Client: My target is chorismate mutase from Campylobacterota: MEIDKCTTLEEARKKIDEVDEEIVKLIAKRNDYIKQIAHFKTSVDEVKAEERISDVISRVRQQAIDLGLSPNLINDLYVRMIDAMVESEIAEFNNAKSF

My starting design is a 90-residue minibinder: DEEISEEKLKKIARLFSHIRSFMSRQEASGSPVSRKKIKRYIEVLENFEEKLKKAKDNEEAKELRKEIKEFIKFLKKADKAAAEEEAAQQ

How does it sit on the target?

Consultant: The prediction cannot place it reliably, so there are no starting contacts to describe. Every structure and binding verdict here comes from computation, not experiment. Each trial mutates the best binder so far, called the template, and is compared with it.

Client: What does L15G/F16H do?

Consultant: It underperforms in silico, so the template stays. Both mutations remove hydrophobic side chains from helix 1, and glycine tends to loosen helices, but neither design has a dependable pose to support an explanation.

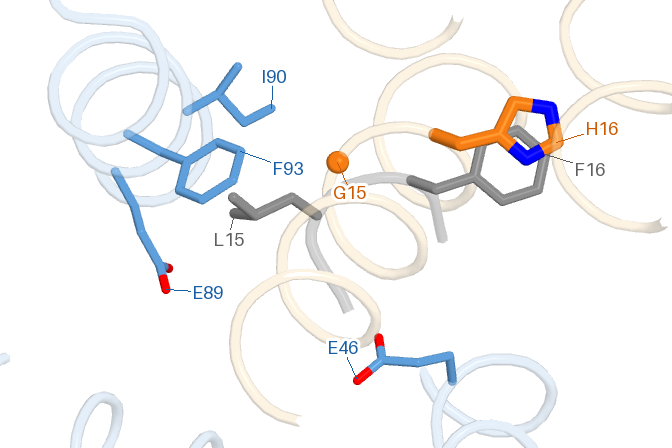
L15G/F16H, with old side chains gray, new ones orange, and target Glu46, Glu89, Ile90 and Phe93 blue. Here and below, any dashes link polar atoms that lie close in one sampled model; the text counts only contacts that most of the models share.

Client: And L15F/F16I/H18F/K37L?

Consultant: That is also inferior by the score and is dropped. With three mutations in helix 1 and one in helix 2, the placement remains too uncertain to interpret.

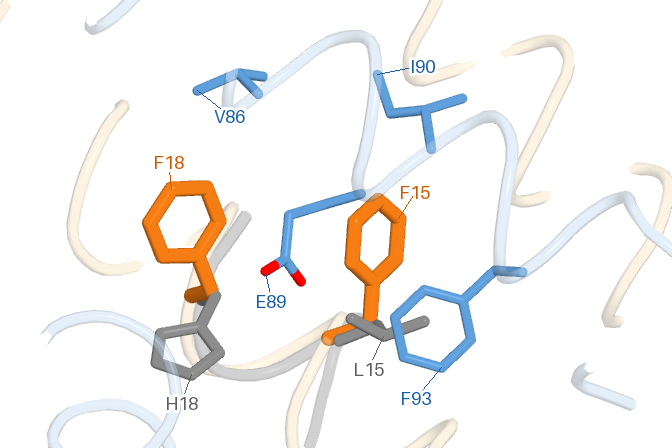
L15F/H18F near target Val86, Glu89, Ile90 and Phe93, with the old binder overlaid on the new pose.

Client: What about S21A?

Consultant: It scores about level and is not kept. Ala21, in helix 1, rests against target Glu50, without evident benefit.

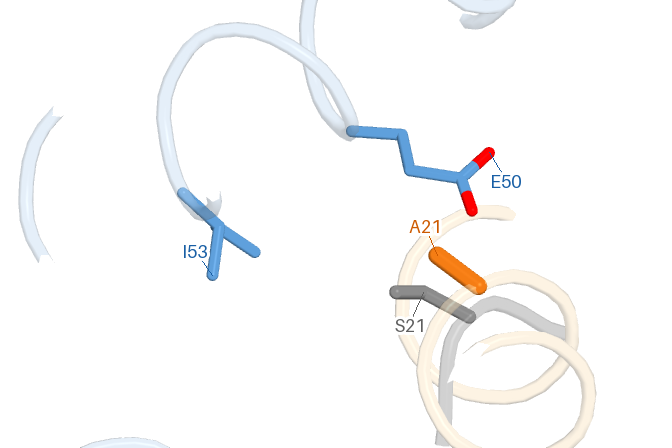
S21A beside target Glu50 and Ile53.

Client: How does S24R/F48W fare?

Consultant: It outperforms the start in silico and becomes the template. The binder now has a defined pose, with Trp48 of helix 2 lying against target Ile90 and Phe93 and hydrogen-bonding to target Asn94. Arg24 finds no consistent partner. Tryptophan's broad ring and hydrogen-bond donor plausibly suit this patch, though the trial does not separate the mutations.

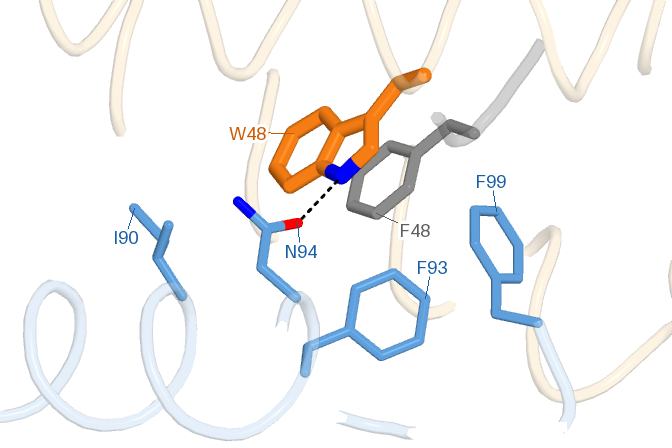
F48W among target Ile90, Phe93, Asn94 and Phe99.

Client: What happens with K8S/R25K?

Consultant: The pair underperforms in silico and is discarded. Ser8, in helix 1, still meets target Phe93 but loses lysine's contact with target Phe99 and its hydrogen bond to the backbone of target Ser98. Lys25 only grazes target Ile53, whereas Arg25 forms a salt bridge with target Asp83. Either loss could matter.

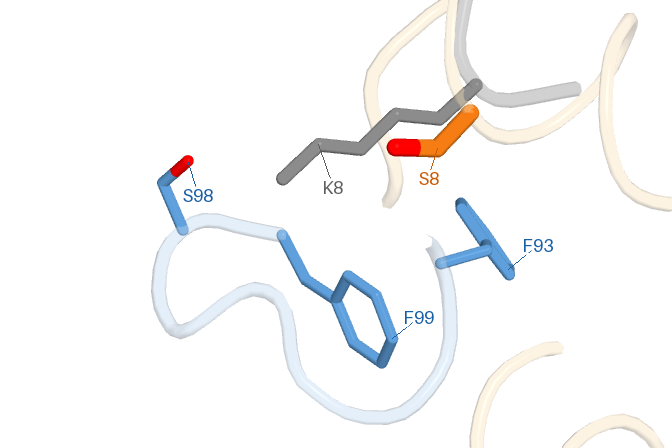
K8S near target Phe93, Ser98 and Phe99.

Client: And F22M/K37E?

Consultant: The score hardly moves, so the template stands. Met22 covers target Asp83 as phenylalanine does, and Glu37 gives up only a marginal contact with target Glu87.

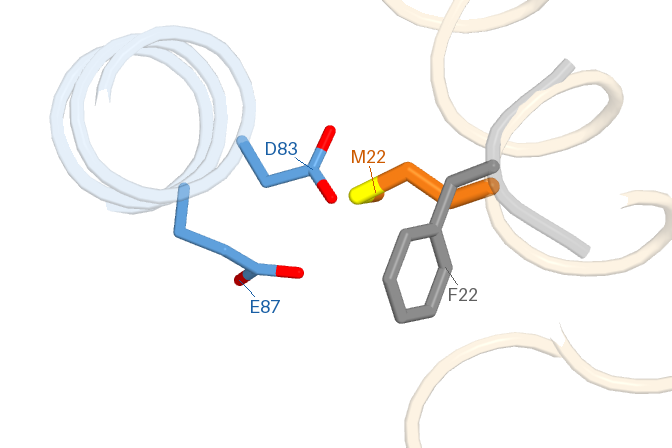
F22M beside target Asp83 and Glu87.

Client: What about K8Q/R25E/R40F/N47L?

Consultant: This is superior by the score, and all four carry forward. Gln8 stays on target Phe93 and hydrogen-bonds to both backbone and side chain of target Ser98. Glu25 trades the bridge to target Asp83 for contact with target Ile53, while binder Lys37 takes over that bridge. In helix 2, Phe40 replaces a salt bridge to target Glu87 with packing against it and target Ile90. Leu47 reaches target Phe99, where asparagine merely brushes target Asn94. Greater hydrophobic coverage may help, but no mutation is isolated.

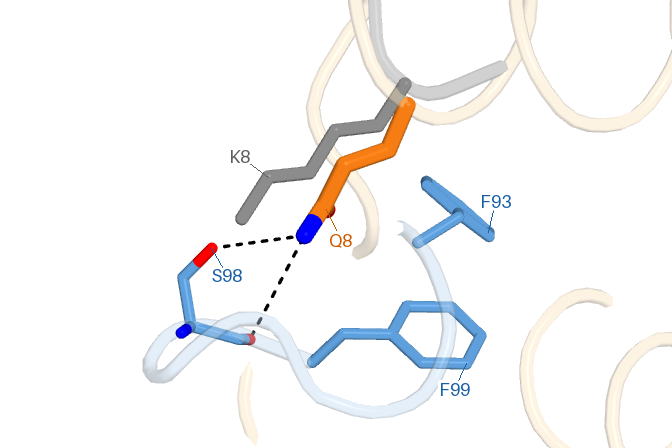
K8Q near target Phe93, Ser98 and Phe99.

Client: What does H18L do alone?

Consultant: It outperforms the template in silico and is kept. Both side chains sit against target Val86, so nonpolar leucine probably matches that valine better than polar histidine does, even though binder Tyr41 loses its hydrogen bond to target Asp83.

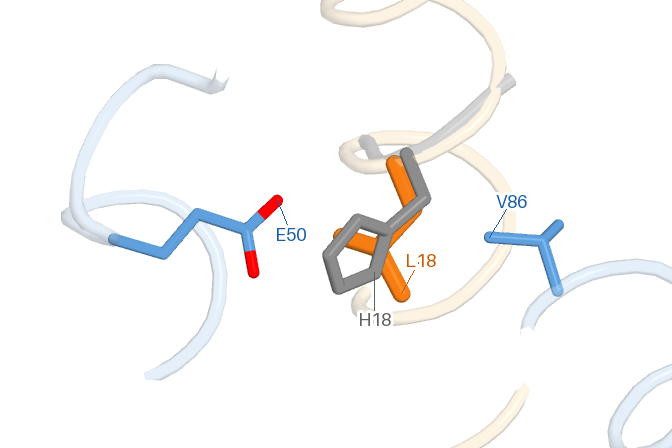
H18L with target Glu50 and Val86.

Client: And I4L?

Consultant: Essentially a tie, leaving the template unchanged. Unlike isoleucine, Leu4 reaches from its loop to target Phe99, but an added contact need not improve a design.

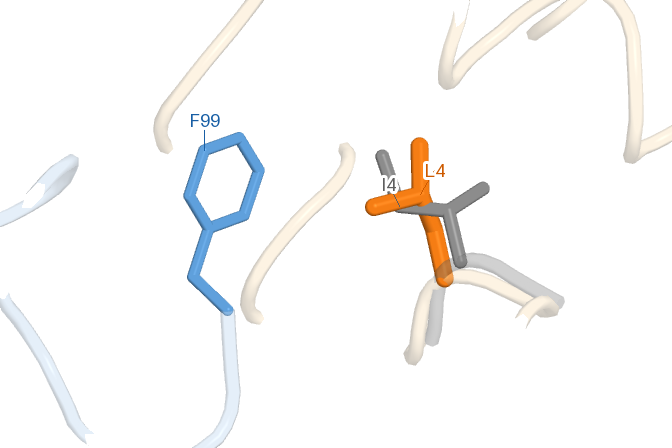
I4L beside target Phe99.

Client: How about E25K?

Consultant: By the score it is inferior, so Glu25 stays. Glutamate lies along target Ile53, Ser54 and Ile57; lysine retains only the last. Binder Ser21 also loses its hold on target Ile53, suggesting that the charge reversal unsettles this part of helix 1.

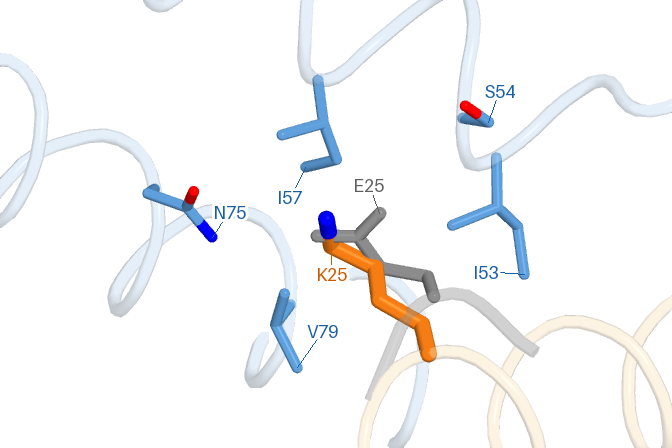
E25K near target Ile53, Ser54 and Ile57.

Client: What comes of R14Y/E25N?

Consultant: It outperforms in silico, giving a new template. Tyr14, in helix 1, keeps arginine's contact with target Val47 without its salt bridge to target Glu89, and Asn25 touches just target Ile53. Binder Ser17 and Arg20 gain contacts with target Lys48. The bridge appears dispensable, though the credit cannot be divided.

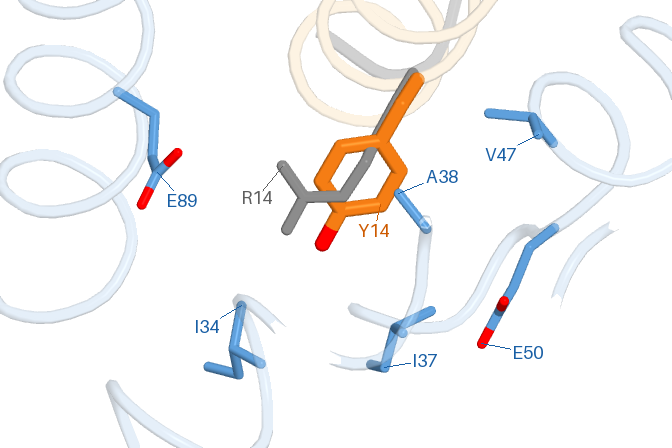
R14Y with target Ile34, Ile37, Ala38, Val47 and Glu89.

Client: And L15F by itself?

Consultant: It underperforms in silico, and leucine remains. Both residues contact target Glu89, Ile90 and Phe93, but binder Lys10 changes partners and binder Tyr14 leaves target Val47. The bulkier ring may nudge helix 1 out of place.

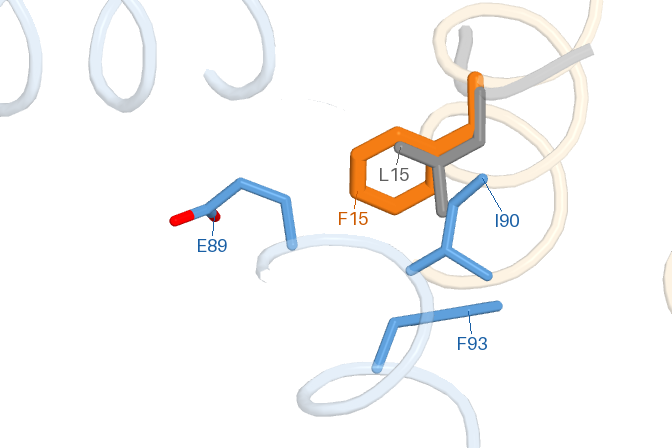
L15F against target Glu89, Ile90 and Phe93.

Client: What about Q8K/I12M/Q26K/I38V?

Consultant: That set is inferior by the score and is dropped. Lys8 and Met12 still meet target Phe93, but glutamine's hydrogen bonds to target Ser98 vanish, and binder Leu15 leaves target Ile90. These losses are plausible causes, since binder positions 26 and 38 scarcely engage the target either way.

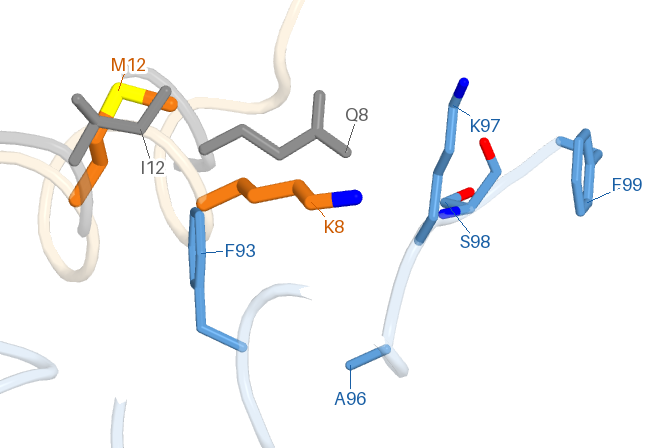
Q8K/I12M near target Phe93, Ser98 and Phe99.

Client: How does K10S/A13H/R20L/K37R do?

Consultant: In silico it underperforms, so none is kept. Short Ser10 loses target Thr42 and Ser43. His13 exchanges packing on target Val47 and Lys48 for a hydrogen bond to target Glu46. Leu20 touches target Glu50 but lacks arginine's bond to the backbone of target Lys48. Arg37 preserves the bridges to target Asp83 and Glu87, which points toward the helix 1 mutations.

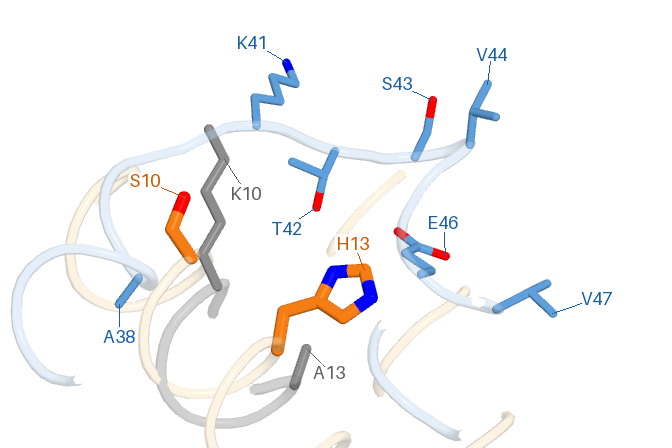
K10S/A13H near target Thr42, Ser43, Glu46 and Val47.

Client: And S17D/V44S?

Consultant: It comes out about even, and the template holds. Asp17 loses target Lys48 and only skims target Val47. Ser44, in helix 2, swaps packing on target Ile90 for a hydrogen bond to target Asn94. Gains and losses may cancel.

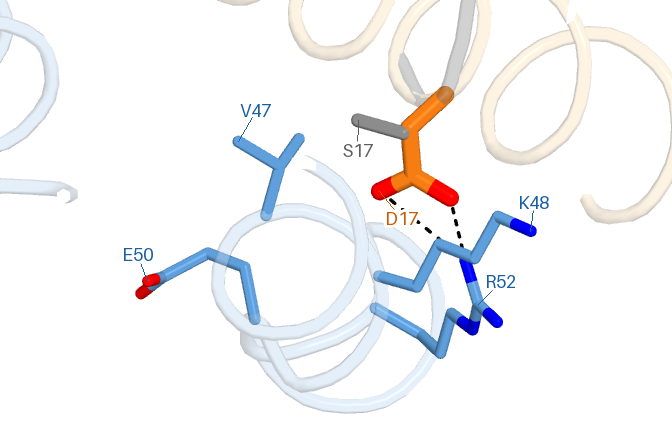
S17D near target Val47, Lys48, Glu50 and Arg52.

Client: What does I4L/N25R give?

Consultant: A design inferior by the score, which is set aside. Leu4 reaches target Phe99, and Arg25 leaves target Ile53 to bridge target Glu50 and Asp83. The pose shifts, however, and binder Leu9 and Lys10 lose contacts with the target's loop. Since I4L alone is neutral on an earlier template, arginine is the likelier cause.

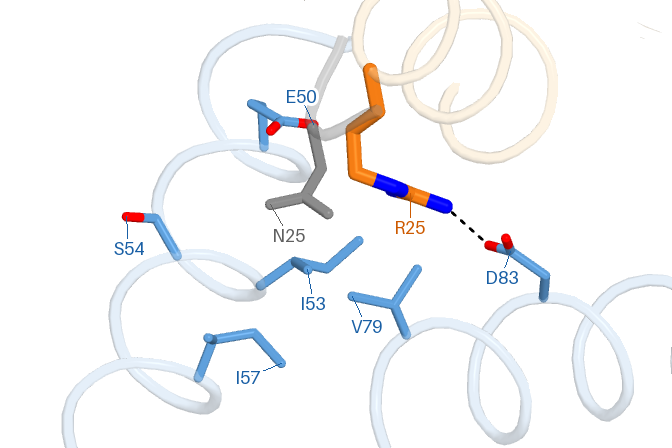
N25R with target Glu50, Ile53 and Asp83.

Client: And L15F/N25P?

Consultant: It underperforms by a wide margin in silico and is discarded. Phe15 keeps leucine's partners, while Pro25 loses target Ile53. L15F is already unfavorable alone; proline, lacking a backbone hydrogen-bond donor, probably adds to the damage by distorting helix 1.

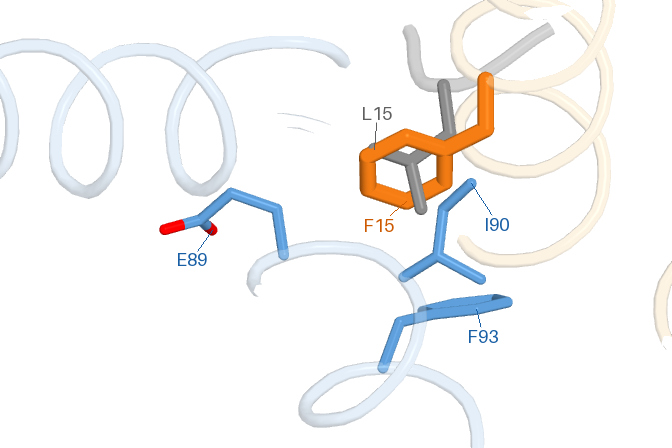
L15F beside target Glu89, Ile90 and Phe93.

Client: What about A13W/W48Y?

Consultant: The result is roughly unchanged, so neither is adopted. Trp13 adds target Val44 to alanine's contacts. Tyr48 loses target Ile90 but keeps target Phe93, Phe99 and the hydrogen bond to Asn94, suggesting that another polar aromatic can serve there.

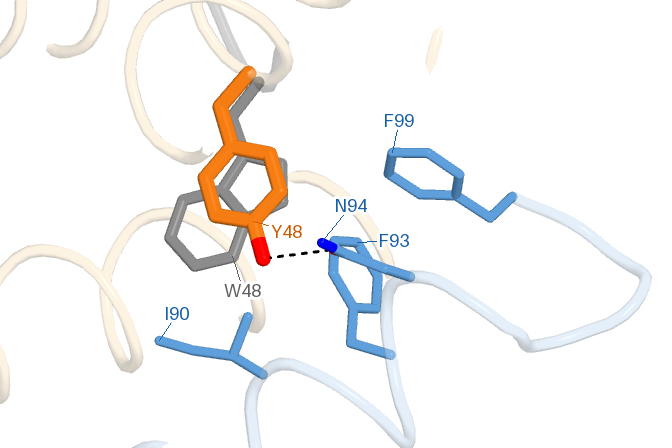
W48Y among target Ile90, Phe93, Asn94 and Phe99.

Client: How does I4L/S17D/S21A/E84A fare?

Consultant: It is superior by the score and becomes the template. The pose shifts: Asp17 leaves target Lys48, forming a salt bridge with target Lys41 and a hydrogen bond to the backbone of target Asp45. Ala21 gives up serine's hydrogen bond and nestles against target Ala49, Glu50 and Ile53. Leu4 meets target Phe99, binder Glu7 and Lys10 engage target His39, and Ala84 in helix 3 has no lasting target contact. The first three mutations each appear in earlier neutral trials, so their value may depend on context.

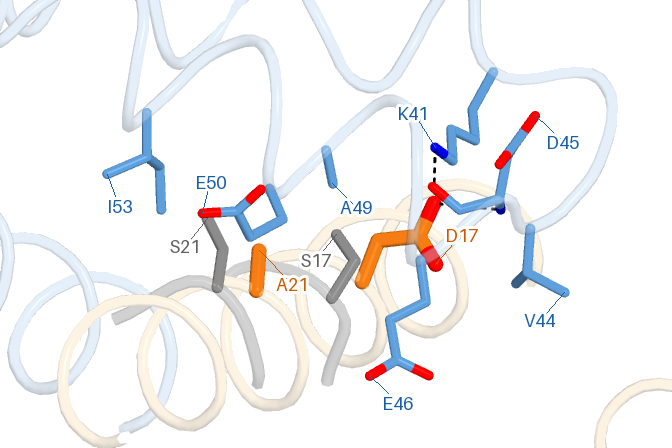
S17D/S21A near target Lys41, Asp45, Ala49, Glu50 and Ile53.

Client: Which design is best overall?

Consultant: That one, which far outperforms the start in silico and has a confidently predicted interface: DEELSEEQLKKIAYLFDLIRAFMRNQEASGSPVSRKKIKFYIEVLELWEEKLKKAKDNEEAKELRKEIKEFIKFLKKADKAAAAEEAAQQ

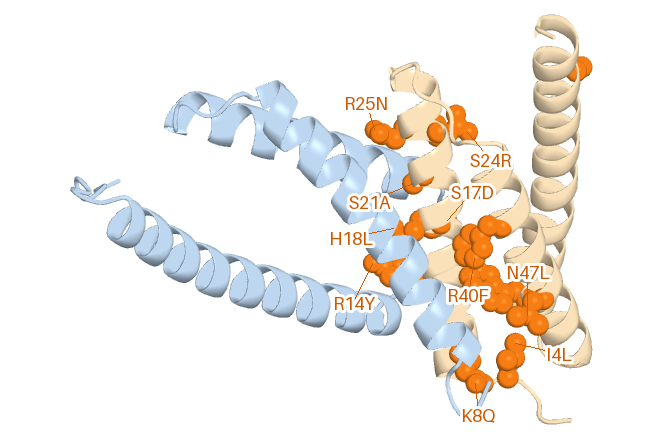
The final complex, with the target pale blue, the binder pale orange, and side chains differing from the start as orange spheres.

Client: So what does this target want from a binder?

Consultant: The predictions favor hydrophobic coverage of target Val86, Ile90, Phe93 and Phe99. Binder Leu15 and Leu18 have the clearest support, from single mutations. Binder Phe40, Leu47 and a hydrogen-bonding aromatic at 48 extend that surface, while binder Tyr14 covers target Ile34, Ile37 and Ala38.

Around this core, they favor matched polar partners: binder Gln8 with target Ser98, binder Lys37 with target Asp83 and Glu87, and, in the final pose, binder Asp17 with target Lys41, a helical turn from the binder's small Ala21. They disfavor phenylalanine at binder position 15, lysine at 25, and probably arginine or proline there too. Extra salt bridges alone do not guarantee better predicted binding.